Replacements in an antibody Fv designed against Sm D2

The starting design was an antibody Fv modelled against small nuclear ribonucleoprotein Sm D2 from leotiomyceta, with VH lying on the target's strands and VL spanning a helix and the C-terminal strand. All structures and binding outcomes described here were predicted by computation, and none was measured in an assay.

Target sequence: MVDAKIQELMSKPRSELTEYEVAQVEEHELTTGPLSILQTAVRSRTQVLISCRNNRKILARVKAFDRHCNMVLENAKEMWTETPRLSNGSMGRKVNKDRFISKLFLRGDSVILVLLS

Starting design: VH: DVQLQESGPSLVKPSQTLSLTCSVTGDSVSNNDWSWIRKFPGNRLEYMGFVLSTGTTSYNPSLKSRISITRDTSKNQYYLDLNSVTTEDTATYYCANLILDYWGQGTLVTVSA VL: DIVLTQSPATLSVTPGNSVSLSCRASQSIVNALHWYQQKSHESPRLLIKYTSTLVSGIPSRFSGSGSGTDFTLSINSVETEDFGMYFCQQMFKIPLTFGGGTKLEIK

Numbering is sequential along each chain. Binder residues carry the prefix VH or VL, and unprefixed residues belong to the target.

VH Asp33 formed a salt bridge with Lys57, VH Asn31 hydrogen-bonded to Lys94, and VH Phe50 and VH Leu52 rested against Leu49. VH Thr54 lay against Met79 and Trp80. VL Val30 met the helix at Ser36 and Ile37, while VL Met91 to VL Ile94 ran alongside Leu115 to Ser117, pairing backbone to backbone with Leu116. A script chose the replacements. Each mutant was made from and compared with the reference, the best design up to that point.

(1) The first mutant combined VH Ser30Gly, VH Phe50Leu and VH Thr54Gln. The serine had grazed Lys94, the phenylalanine had covered Leu49, and the threonine had contacted Met79 and Trp80 while its backbone hydrogen-bonded to Asn96. The combination was predicted to be very harmful. No reliable bound arrangement emerged, so the loss could not be traced to a particular replacement.

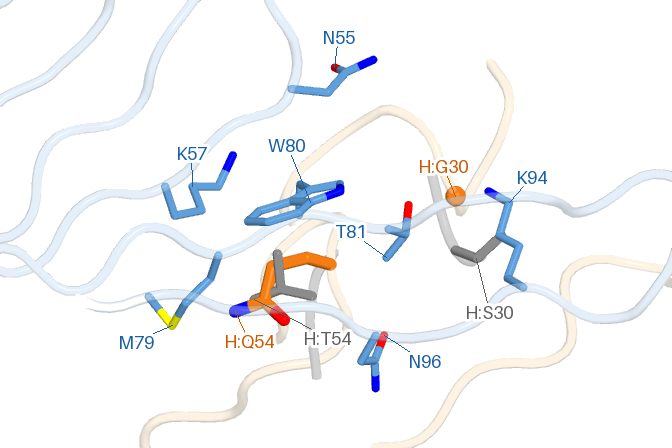
VH Thr54Gln and VH Ser30Gly, with old side chains in gray, new ones in orange, and target residues including Met79, Trp80, Lys94 and Asn96 in blue. Dashes in these pictures mark polar contacts in a single prediction; some don't hold up in repeat predictions, and the text doesn't count them.

(2) VL Val55Glu altered a CDR-L2 residue that had no persistent contact with the target. It was predicted to be harmless but offered no gain, and the reference stood. The glutamate also stayed clear of the target, which probably explained the tolerance, although VL Val30 lost its contact with Ile37.

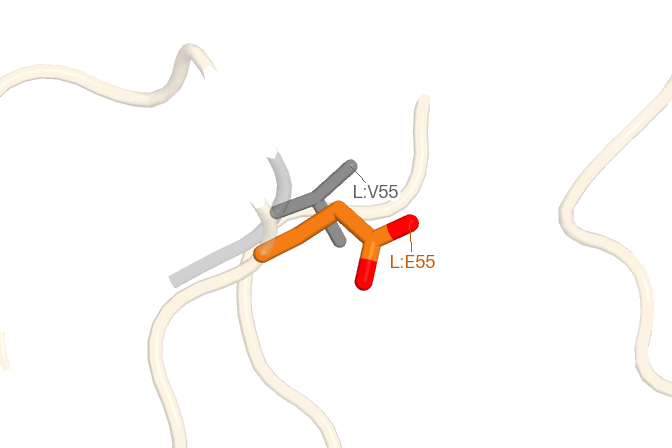
VL Val55Glu, with no target residue near enough to be drawn.

(3) In CDR-L3, VL Ile94His replaced a residue that lay against Leu115 and Ser117 and shared a backbone hydrogen bond with Leu116. The prediction was of a severely harmful effect, and the Fv could no longer be placed with confidence. A polar, rigid ring may have fitted poorly where an aliphatic side chain had accompanied the backbone pairing.

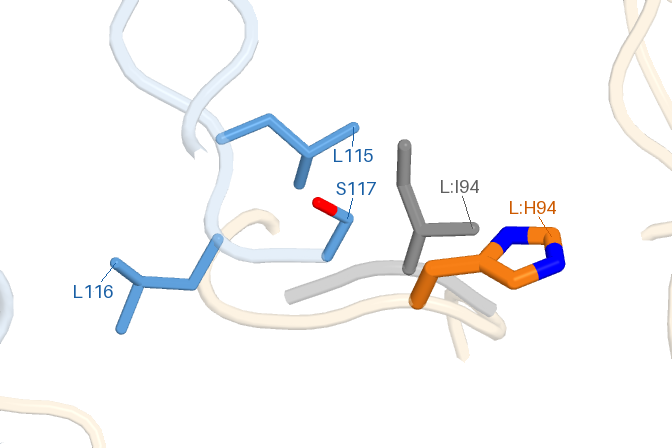
VL Ile94His beside target Leu115, Leu116 and Ser117.

(4) VH Ser53Asn lengthened a CDR-H2 side chain that had only brushed Asn55, Lys57, Thr81 and Asn96. Predicted to be helpful, it was carried into a new reference. The asparagine hydrogen-bonded to Lys57 and to the backbone of Asn55, suggesting that its amide reached polar partners that the shorter serine could not.

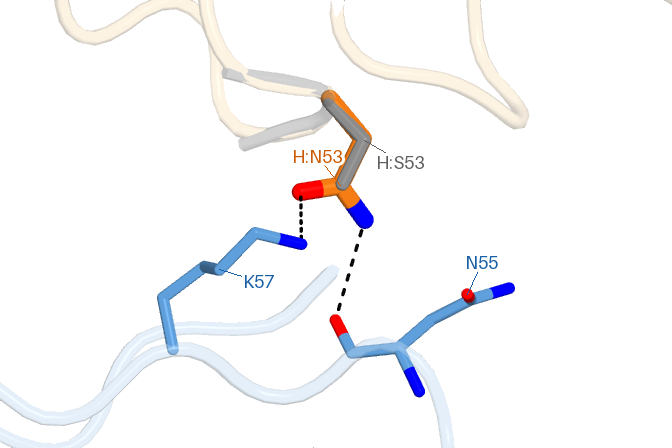
VH Ser53Asn with target Asn55 and Lys57.

(5) VH Thr54Val exchanged a hydroxyl for a methyl group on the residue resting against Met79 and Trp80. This replacement was predicted to be helpful and was retained. Valine preserved those contacts and the backbone hydrogen bond to Asn96, and also packed against Lys57. A nonpolar side chain of the same shape probably better suited a surface made of methionine, tryptophan and the hydrocarbon part of lysine.

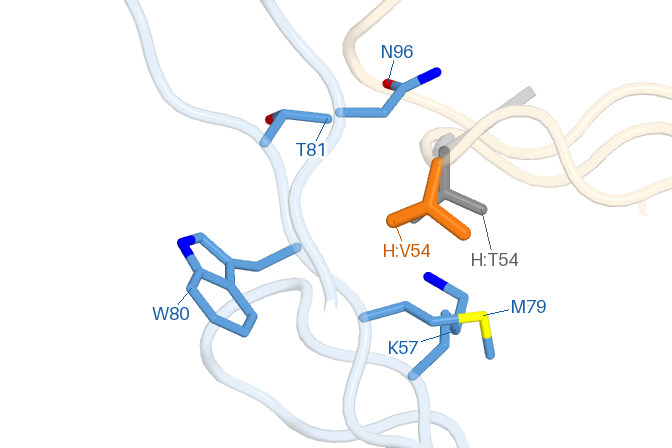
VH Thr54Val among target Lys57, Met79, Trp80, Thr81 and Asn96.

(6) VH Thr56Val, VL Val30Gly and VL Thr51Ala were introduced together. VH Thr56 had lightly touched Met79, VL Val30 had leaned on Ser36 and Ile37, and VL Thr51 had made no lasting contact. The set was predicted to be helpful, and all three entered the reference. VH Val56 remained marginal and VL Ala51 stayed out of contact, whereas the backbone of VL Gly30 hydrogen-bonded to Ser36. VL Ser28 gained a hydrogen bond to the Thr31 backbone, VL Asn31 settled against Pro34, and the framework residue VL Gly68 paired backbone to backbone with Thr32. Removing the valine side chain may have let VL approach more closely, although this mutant did not separate the three effects.

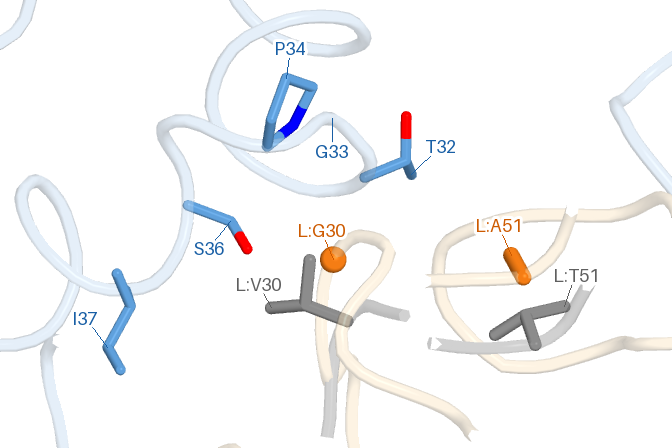
VL Val30Gly and VL Thr51Ala with target Thr32, Gly33, Pro34, Ser36 and Ile37.

(7) The next mutant carried VH Asn53Glu, VL Gly30His and VL Lys93Tyr. The asparagine had hydrogen-bonded to Asn55 and Lys57, the glycine backbone had bonded to Ser36, and the lysine had lain against Leu116. Together the replacements were predicted to be highly harmful, leaving no dependable model of the complex. Loss of the amide or crowding at the helix could have contributed, but neither was isolated.

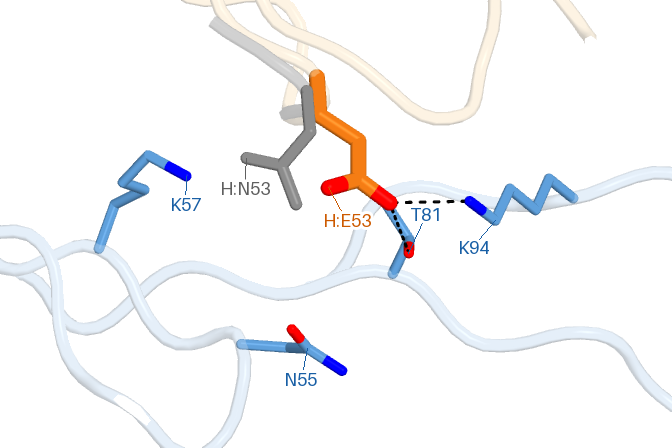
VH Asn53Glu with target Asn55, Lys57, Thr81 and Lys94.

(8) VH Asn53Pro removed the amide that bonded to Lys57 and the Asn55 backbone. A strongly harmful effect was predicted. Proline lay against Lys57 but made neither hydrogen bond, and the neighbouring VH Val54 traded its packing against Lys57 for packing against Asn96. The missing bonds were a likely cause, perhaps compounded by the constraint that proline placed on the loop.

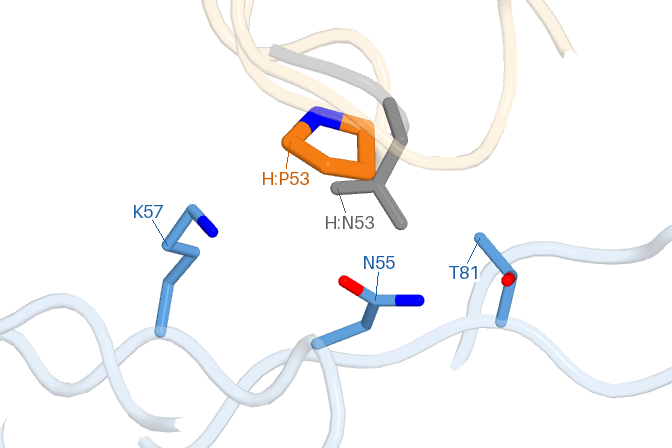
VH Asn53Pro near target Asn55, Lys57 and Thr81.

(9) VH Leu98Met changed a CDR-H3 residue in glancing contact with Leu113. The exchange was predicted to be neutral and was not kept. Methionine touched Leu113 just as lightly, so one hydrophobic side chain apparently served as well as the other.

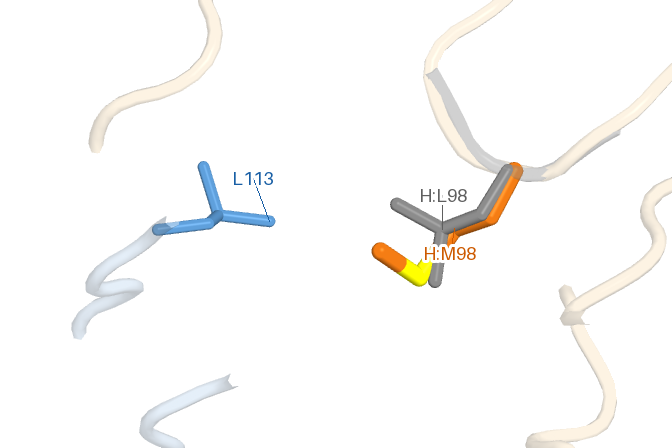
VH Leu98Met beside target Leu113.

(10) VL Gly30Gln added a side chain where the glycine backbone had hydrogen-bonded to Ser36. It was predicted to be harmful. Glutamine made hydrogen bonds to Thr40 and to both the side chain and backbone of Ser36, and packed against Ser36 and Ile37. However, the bonds from VL Ser28 to Thr31 and from VL Gly68 to Thr32 disappeared, as did the contact of VL Phe92 with Ser36. The local gains seemed to have cost the close fit of the surrounding surface.

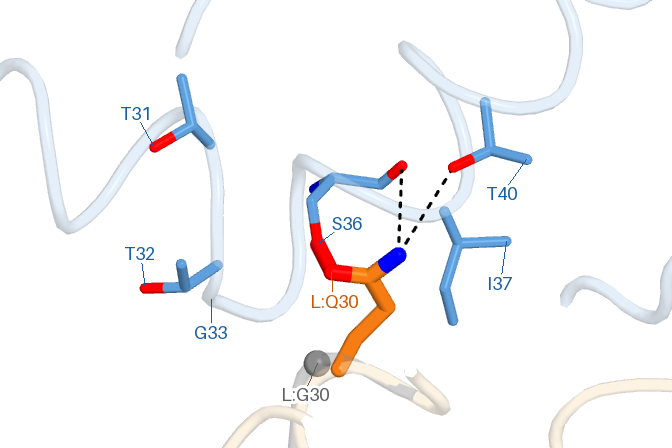
VL Gly30Gln with target residues including Thr31, Thr32, Ser36, Ile37 and Thr40.

(11) VL Val55Glu was made again, now in the current reference, where the valine still lacked a stable target contact. The prediction was essentially unchanged, and valine was kept. Glutamate found no partner either, consistent with a position outside the interface.

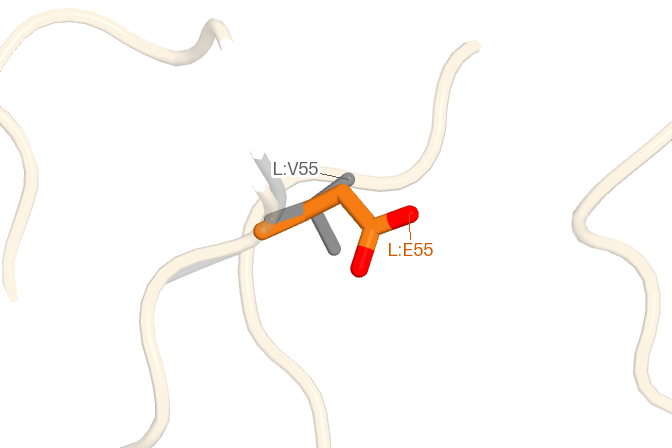
VL Val55Glu, with no target residue within drawing distance.

(12) VL Gly30Ile placed a branched hydrophobic residue at the site of the backbone hydrogen bond to Ser36. The predicted effect was harmful. Isoleucine contacted Ser36 and Ile37, as the original valine had, but that hydrogen bond was lost, along with the contacts of VL Ser28, VL Asn31 and VL Gly68 with Thr31, Pro34 and Thr32, respectively. Since both a polar and a nonpolar side chain had fared worse than glycine, bulk was the likely problem.

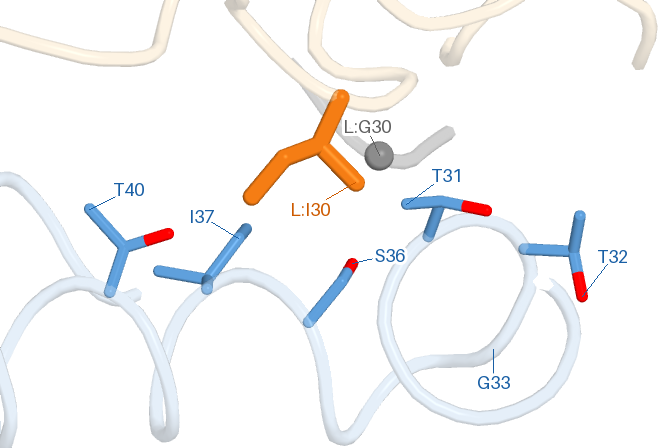
VL Gly30Ile with target residues including Thr31, Thr32, Ser36 and Ile37.

(13) This mutant joined VH Asn53Glu, VH Val54Gln and VL Phe92Gly. The asparagine had bonded to Asn55 and Lys57, the valine had packed against Lys57, Met79 and Trp80, and the phenylalanine had contacted Ser36, Ile37 and Leu116. The three together were predicted to be harmful. VH Glu53 formed a salt bridge with Lys94, while VH Gln54 took over the bonds to Asn55 and Lys57, kept the valine's contacts and reached Thr81. New contacts also linked VH Ser30 to Lys94, VH Val56 to Met79 and VL Ser28 to Ser36. VL Gly92 retained only its backbone bond with Leu116, and VL Ile94 lost contact with Ser117. Loss of the aromatic packing may have outweighed the additions, but the replacements were not tested singly.

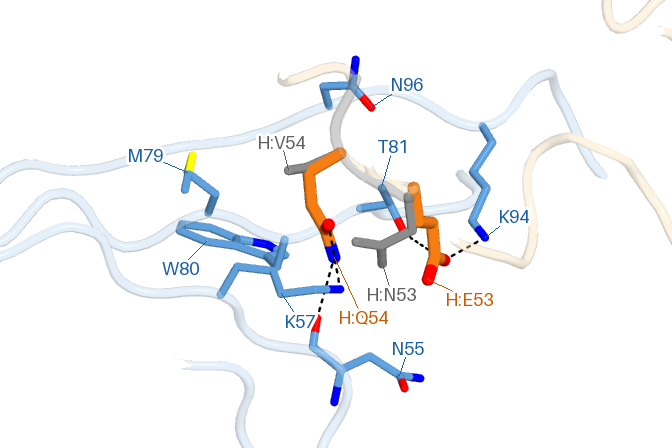
VH Val54Gln and VH Asn53Glu with target residues including Asn55, Lys57, Met79, Trp80 and Lys94.

(14) VH Asn53Pro and VH Val54Thr were combined with VL Met91Ile. The outgoing VH residues had engaged Asn55, Lys57, Met79, Trp80 and Asn96, and the methionine had rested on Leu115. These replacements were predicted to be very harmful, and no trustworthy binding geometry was obtained. The proline had been damaging alone and might have sufficed, so the effect of VL Met91Ile remained unknown.

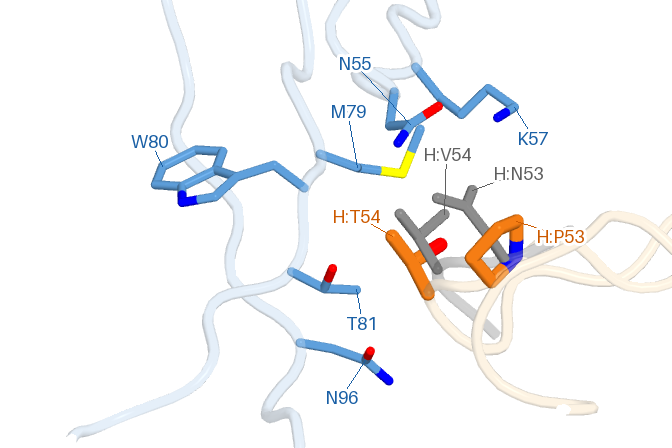
VH Val54Thr and VH Asn53Pro laid onto the earlier design's pose, with target residues including Asn55, Lys57, Met79 and Trp80.

(15) VH Asn31Asp introduced a negative charge at a CDR-H1 position that hydrogen-bonded to Lys94. It was predicted to be harmless, without benefit, and was not adopted. The aspartate formed a salt bridge with the same lysine. The added attraction may have been offset by the cost of partly removing a charged group from water.

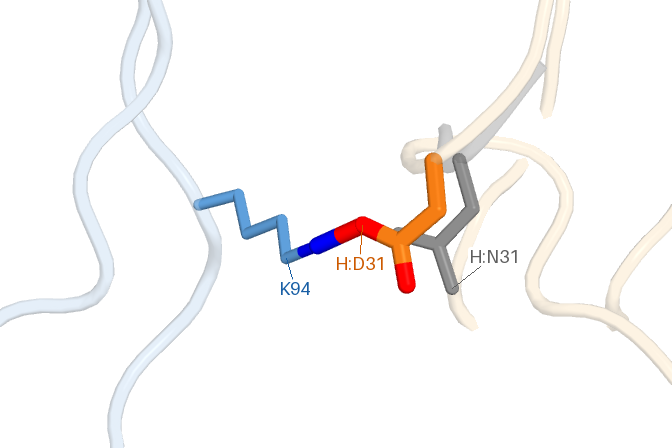
VH Asn31Asp beside target Lys94.

(16) VL Ile94Leu moved the branch point of the side chain that contacted Leu115 and Ser117. Little difference was predicted, and isoleucine stayed. Leucine no longer packed against Leu115 but preserved the Ser117 contact and the backbone bond with Leu116. Set against the histidine result, this suggested that the position tolerated some variation in aliphatic shape while the backbone pairing held.

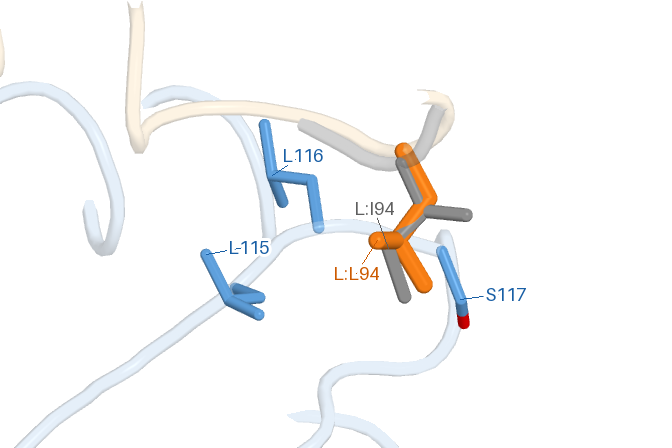
VL Ile94Leu with target Leu115, Leu116 and Ser117.

(17) VH Val54Leu enlarged the side chain lying against Lys57, Met79 and Trp80. The replacement was predicted to be harmful. Leucine kept those contacts and the backbone hydrogen bond to Asn96, and added packing against Asn96, so the contacts did not explain the result. The compact, β-branched valine may have fitted the site with less strain.

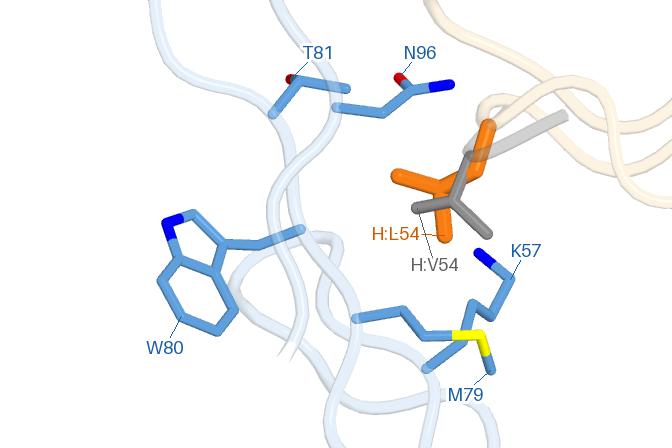
VH Val54Leu among target Lys57, Met79, Trp80, Thr81 and Asn96.

The best design overall was mutant 6, which carried VH Ser53Asn, VH Thr54Val, VH Thr56Val, VL Val30Gly and VL Thr51Ala. It was predicted to be far better than the starting design. Its interface was modelled with confidence and also included a hydrogen bond from the framework residue VL Asp70 to the backbone of Met1.

Final design: VH: DVQLQESGPSLVKPSQTLSLTCSVTGDSVSNNDWSWIRKFPGNRLEYMGFVLNVGVTSYNPSLKSRISITRDTSKNQYYLDLNSVTTEDTATYYCANLILDYWGQGTLVTVSA VL: DIVLTQSPATLSVTPGNSVSLSCRASQSIGNALHWYQQKSHESPRLLIKYASTLVSGIPSRFSGSGSGTDFTLSINSVETEDFGMYFCQQMFKIPLTFGGGTKLEIK

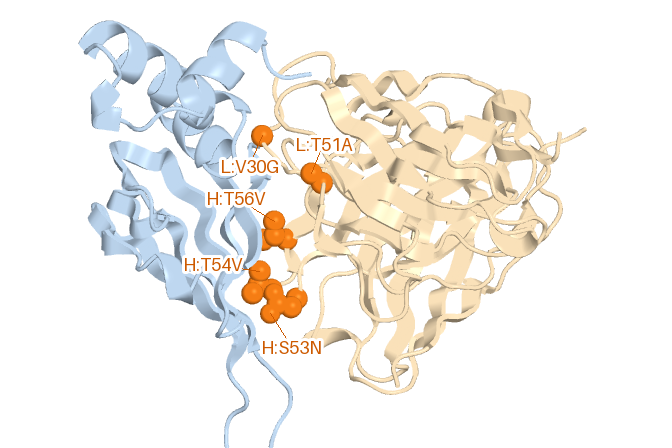
The whole final complex, with the target in pale blue, the binder in pale orange and side chains that differ from the start as orange spheres.

Against this target, the predictions favored a binder that engaged three areas. On the strands facing VH, they favored an amide at VH 53 to bond with Asn55 and Lys57, next to a compact nonpolar valine at VH 54 against Lys57, Met79 and Trp80. Either asparagine or aspartate at VH 31 served for Lys94. The VH Asp33 salt bridge and the packing of VH Phe50 and VH Leu52 against Leu49 completed this area, although none was tested alone. At the helix, they favored glycine at VL 30, which apparently let neighbouring residues reach Thr31, Thr32 and Pro34. Along the C-terminal strand, they favored backbone pairing of VL 92 and VL 94 with Leu116, with isoleucine or leucine at VL 94. VL Met91, VL Phe92 and VL Lys93 supplied further packing but were varied only in combinations. The predictions argued against proline at VH 53, the larger leucine at VH 54, bulk at VL 30 and histidine at VL 94, and they did not reward extra local contacts that came at the expense of the surrounding fit.